Mutations in a minibinder against phosphinothricin acetyltransferase

The target was phosphinothricin acetyltransferase: MTEARESDLESIAEIYGHYVRHSLATFDEVAPPVDAWRHKLEDVRARGLPFLVVRDAGAVLGFAYAAPFRPKPAYRYTVEDTVYVAPGQGGRGIGRLLLTDVIRRSAEAGMNRMIAVITDVGDPASARLHRGLGFTEAGRLTAVGYKQDRWIDTVLLQRDLARDAR

The starting minibinder was: SDYYKNMSDDDLLHLMMVYFLDFLNENGIKLKPKYSDEDYEKFEKFVFSKSKYLSDEQIKKGVKLVREKGEDFLKKLFGEETWKKLEKQ

The two are predicted to dock like this:
Amino acid sequence: MTEARESDLESIAEIYGHYVRHSLATFDEVAPPVDAWRHKLEDVRARGLPFLVVRDAGAVLGFAYAAPFRPKPAYRYTVEDTVYVAPGQGGRGIGRLLLTDVIRRSAEAGMNRMIAVITDVGDPASARLHRGLGFTEAGRLTAVGYKQDRWIDTVLLQRDLARDAR
Amino acid sequence: SDYYKNMSDDDLLHLMMVYFLDFLNENGIKLKPKYSDEDYEKFEKFVFSKSKYLSDEQIKKGVKLVREKGEDFLKKLFGEETWKKLEKQ
């Protein structure tokens, strides 16, 4: 598992584009091009936040990053995570490894909270992953998305990145 | 309750495997099925130098978990075919 590089961006775009076209896991309906991912990588890096990939024999198996939760300055210590595993690579612990390190590196960067914004689509895998890493439910937004002829809820989970006093 | 204070052994293993992969990368050590006692001693020192969140007891326990369960963790992550290739190196 390493920091993402420009050479990973085509694979990242392909993985995400699969979920755009074939799932309700994202509310995007048009797959972002490689250039949009390049800008995302540059922005995440400029902020000192993690953008990570897991590779096996040169193949990208998954990616994850932390980015600002919202643009208003008061949110500057709150990040949102993104985690995607390549289609067919689920159940191998890739997502948990990625999210564990995104959490660790975001905390080291001085972030206070991490938010997960999860579409409620009947597959509990993302919510289960996040809850297993210390996220707790912060709320539910009912019927806020519309995709594939379905109204979709968003579940908001959050995690403390601050440390207890020793 | 606090996540770091109340980690299960499985949670601790996952965090320590993140540190272990960082340790291997920073030291140019390739993945292999087995590591020496000296490698694990260096890994322990690496975690002590990097971690801001784990107690001394958690780090020592975590290194033990990596020794005992790290091979199976990596087999699951990379799959049997890749792991067989590593065993032949």

All structures and binding changes here were predicted by computation, and none was measured.

The first design combined S49K and L77I, and its predicted binding strength grew. Position 49, on the binder's third helix, had no steady target contact as either residue. On the fourth helix, L77 had rested against target I94 and L97, with a backbone hydrogen bond to target R92, whereas isoleucine lay against target G93 and I94. Binder H14 also gained a hydrogen bond to target R96. The branched side chain may have fitted better, but neither mutation was tested alone. Both were carried forward in the new incumbent.

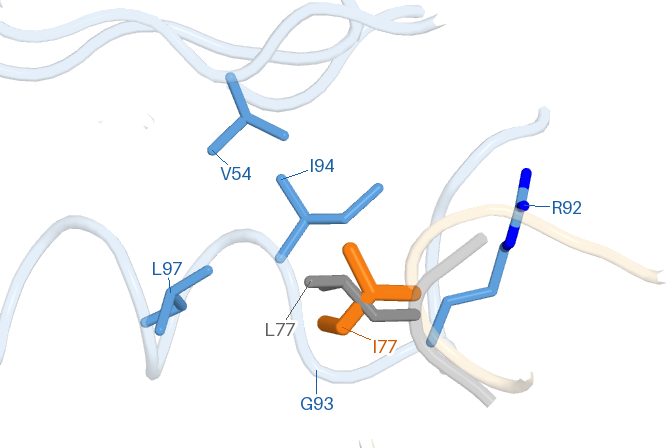
L77I near target R92, G93, I94 and L97, with the old side chain in gray, the new one in orange and target residues in blue. Dashes in these pictures mark polar contacts in a single prediction; the description keeps to bonds found in a majority of the models.

As a variant of the incumbent, N25F was predicted to be a far weaker binder. N25, on the binder's second helix, had hydrogen-bonded to the backbone of target M1. A phenyl ring cannot make that bond, which may explain the loss, although the mutant could not be placed reliably on the target.

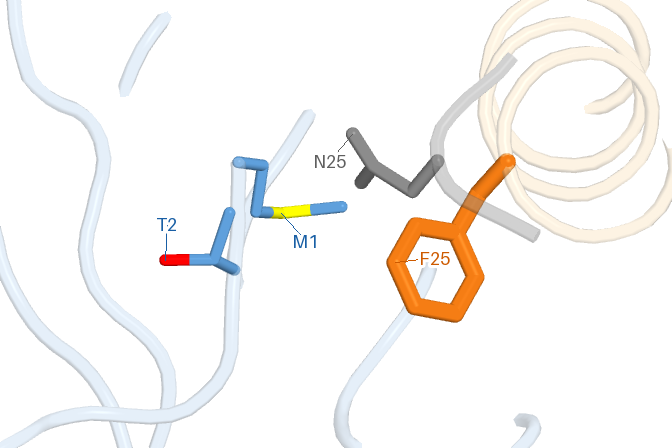
N25F beside target M1 and T2.

The computed effect of F78E was to weaken the interaction greatly. F78, on the binder's fourth helix, had leaned against target D56, and the mutant gave no trustworthy complex. Replacing the ring with a carboxylate beside an aspartate probably traded packing for repulsion.

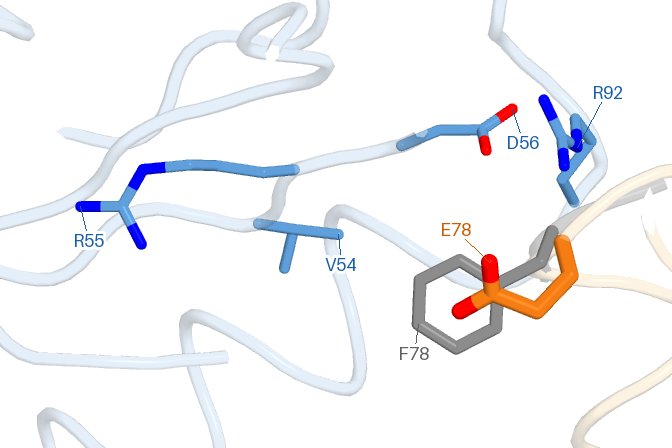
F78E with target V54, R55, D56 and R92.

Under I77H, modelled binding was far worse. Isoleucine had covered target G93 and I94, whereas histidine left the binder's position uncertain. A flat, polar ring was presumably a poor match for that small nonpolar surface.

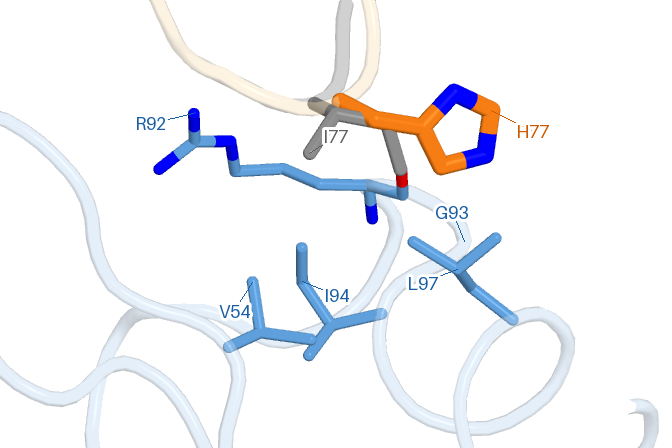
I77H near target R92, G93, I94 and L97.

With D22N in place, the binder was predicted to underperform the incumbent. D22, on its second helix, had formed salt bridges with target R104 and R105. The neutral amide instead hydrogen-bonded to target D101, and binder N25 lost its bond to target M1. Since the two side chains are nearly the same size, the charge was probably what mattered.

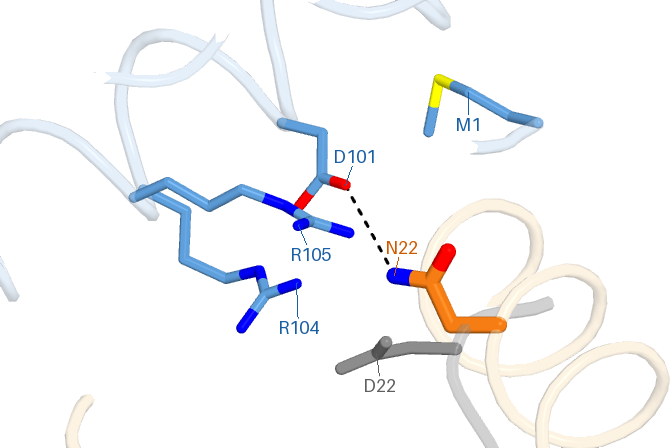
D22N among target M1, D101, R104 and R105.

Y3W was expected to leave binding about as it was. Y3, on the binder's first helix, had lain over target L133 and G134, and tryptophan kept both while also reaching target R159. The site seemed to accept either aromatic ring, and the incumbent kept its tyrosine.

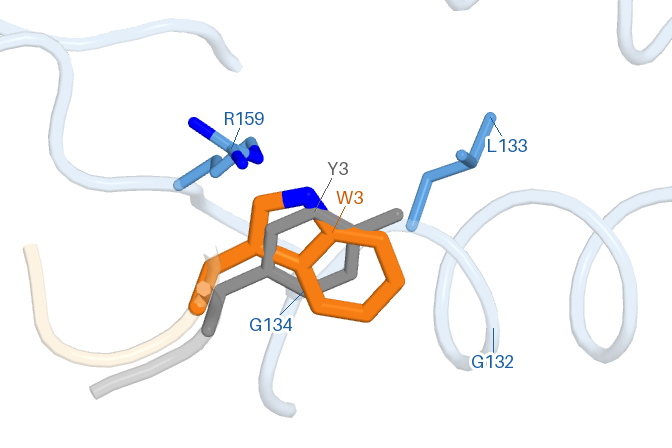
Y3W with target G132, L133, G134 and R159.

For the I77F variant, predicted binding strength shrank sharply. No dependable complex emerged to compare with isoleucine's fit against target G93 and I94. Taken with histidine, this suggested that shape mattered here, since even a hydrophobic ring was poorly tolerated.

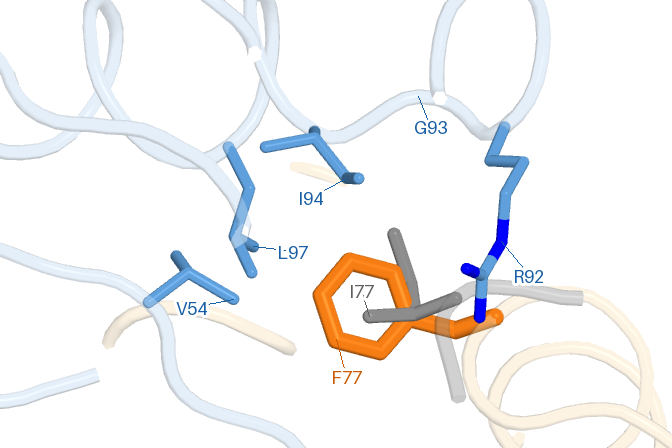
I77F near target V54, G93, I94 and L97.

The D11E design was a weaker binder than the incumbent in the prediction. D11, on the binder's second helix, had made a salt bridge with target R96, but glutamate only grazed target R96 and G132. Binder H14 also lost its hydrogen bond to that arginine. The charge was unchanged, so the extra methylene probably put the carboxylate out of register.

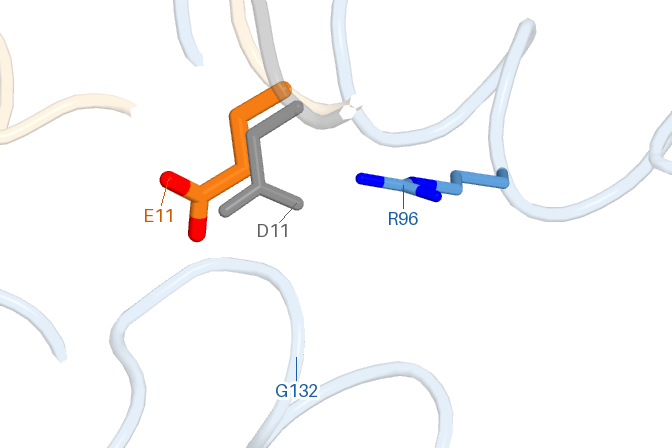
D11E beside target R96 and G132.

The thing to know about K52D is that it greatly weakened the modelled interaction. K52, in a binder loop, had no steady target contact, and the mutant had no reliable placement, so contacts did not explain the result. Longer-range electrostatics or a change in the loop's shape may have been involved.

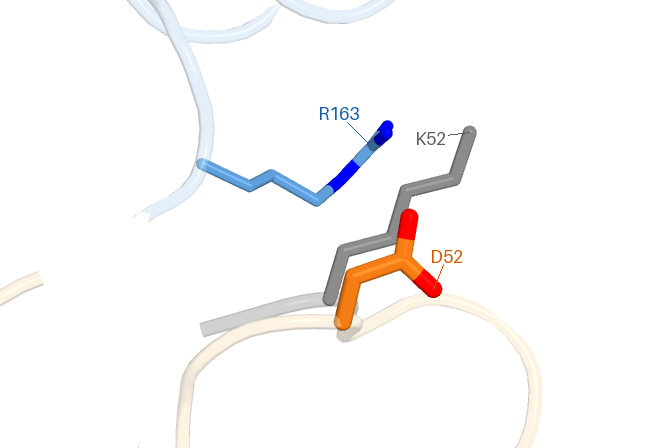
K52D near target R163, with the variant laid onto the earlier design's pose.

Under D10E and I77R together, computed binding was worse. On the binder's second helix, D10 had formed a salt bridge with target R96, whereas glutamate found no steady partner. The binder sat differently, with position 77 leaving target G93 and I94 to touch target G48 and hydrogen-bond to the backbone of target A46. A long, charged arginine may have been unsuited to the original site, but the two effects could not be separated.

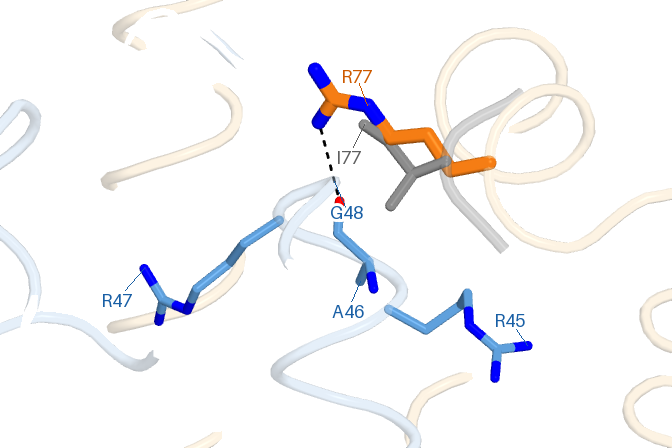
I77R near target R45, A46, R47 and G48, with the old binder laid onto the new pose.

With T82F in place, the binder appeared roughly to match the incumbent in predicted strength. T82, on its fifth helix, had both touched and hydrogen-bonded to target D56, and phenylalanine kept only the packing. The bond was apparently dispensable, or offset by other contacts, and the mutation was not kept.

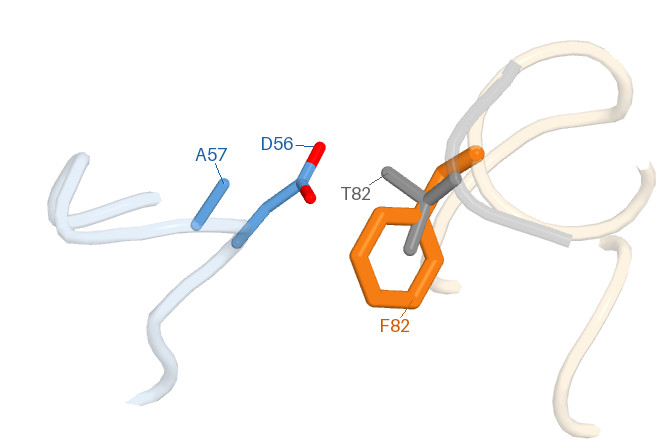
T82F beside target D56 and A57.

H14T was expected to improve binding. H14, on the binder's second helix, had lain against target R96 and hydrogen-bonded to it. Threonine gave up the bond but nestled against both target R96 and T100. Binder L15 also came onto target T100, while binder D10 lost its salt bridge. The smaller side chain may have let the helix seat more snugly, outweighing the lost polar contacts. This design became the incumbent.

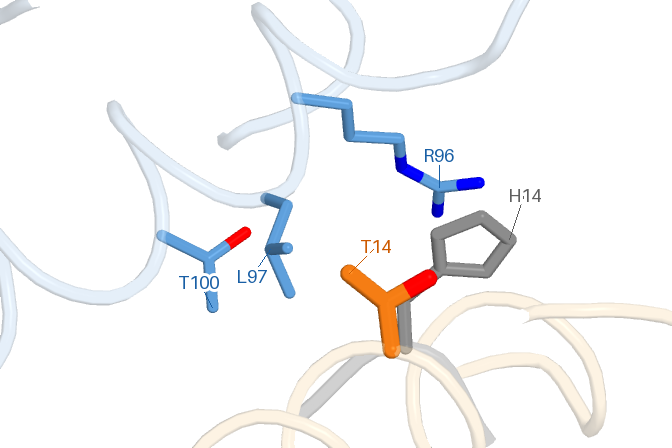
H14T with target R96, L97 and T100.

For the Y19K variant, computed binding strength fell steeply. Y19, also on the binder's second helix, had rested against target R104, whereas lysine made no lasting contact. Lost packing and a positive charge near an arginine probably both counted, and new hydrogen bonds from binder Y53 to the backbone of target R163, D164 and A165 did not compensate.

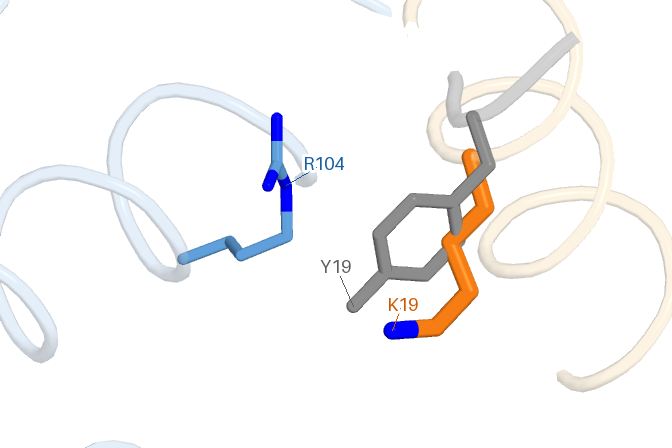
Y19K beside target R104.

The design carrying S1K and Y19L was predicted to be a weaker binder than the incumbent. At the binder's N terminus, serine had only brushed target D160, R163 and D164, and lysine held no steady contact. Leucine at 19 still touched target R104, though it may have offered the arginine less than a flat ring did. Neither mutation could be blamed alone.

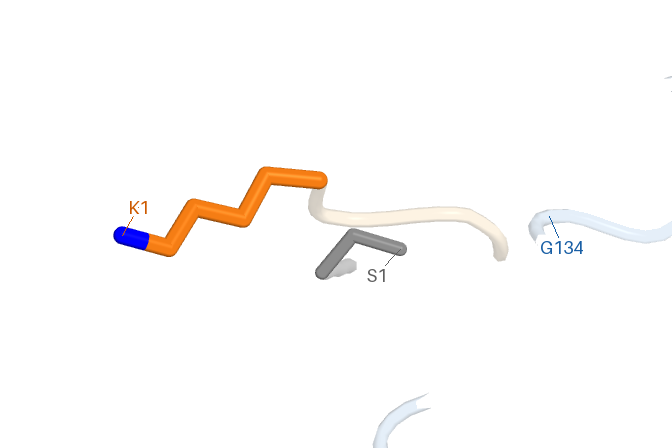
S1K near target G134.

In the model, V18I weakened the interaction severely. V18, midway along the binder's second helix, had sat among target M1, T100, D101 and R104. Isoleucine exchanged target R104 for L97, while binder L21 lost its contact with target L97 and binder N25 its bond to target M1. One added methyl group seemed enough to crowd the site and disturb the neighboring turns.

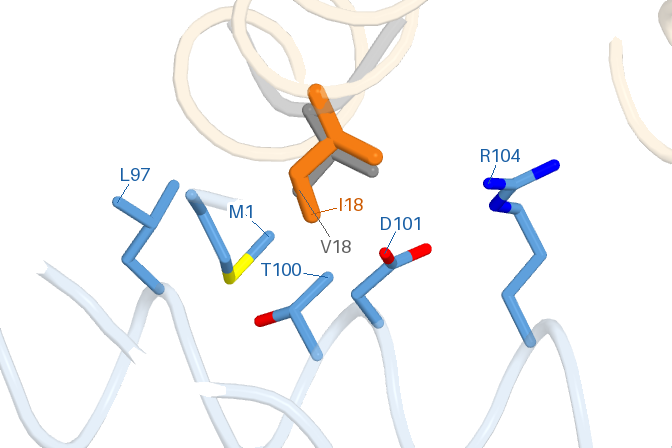
V18I among target M1, L97, T100, D101 and R104.

Under Y53I, predicted binding was better, and the mutation was kept. Y53, in a binder loop, had touched target D164, whereas isoleucine had no steady target contact. The contacts did not explain the gain, although the loop may have settled more easily without the ring.

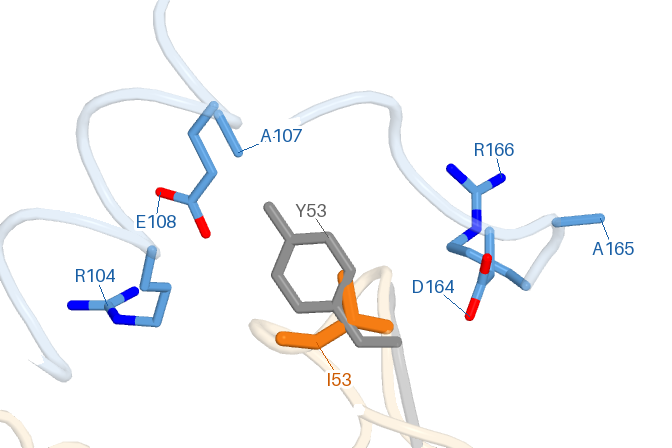
Y53I near target R104, E108, D164 and R166.

The best design overall carried H14T, S49K, Y53I and L77I, and was predicted to bind far better than the start, with a confidently modelled interface: SDYYKNMSDDDLLTLMMVYFLDFLNENGIKLKPKYSDEDYEKFEKFVFKKSKILSDEQIKKGVKLVREKGEDFLKKIFGEETWKKLEKQ

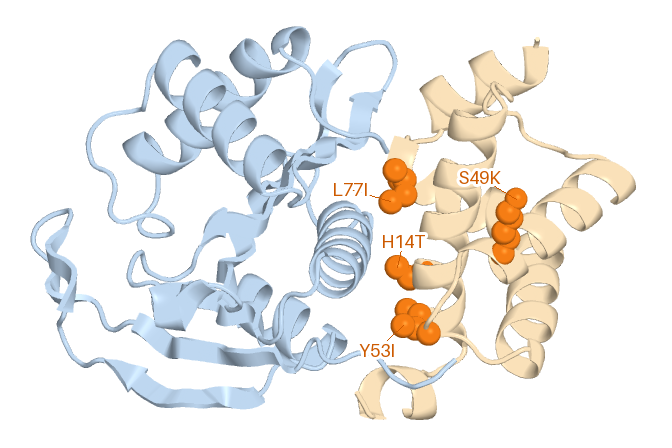
The whole final complex, with the target in pale blue, the binder in pale orange and the side chains that differ from the start as orange spheres.

The predictions favored a binder that laid its second helix along the target helix running through R96 to R105. At the center they preferred compact side chains, threonine at binder position 14 and valine at 18, flanked by binder L15 on target T100 and binder L21 on target L97. Around these they favored aspartates at binder 11 and 22, the former for target R96 and the latter for target R104 and R105. Tyrosine at binder 19 suited target R104, and asparagine at binder 25 suited the backbone of target M1.

Beyond that helix, the favored arrangement had isoleucine at binder 77 against target G93 and I94, phenylalanine at binder 78 against target D56 and L61, and tyrosine or tryptophan at binder 3 over target L133 and G134. The binder's loop did best with K52 and I53, for reasons that remained unclear. The predictions argued against rings at binder 25 or 77, extra length at 11, extra bulk at 18, a neutral amide at 22, lysine at 19, and acidic residues at 52 or 78.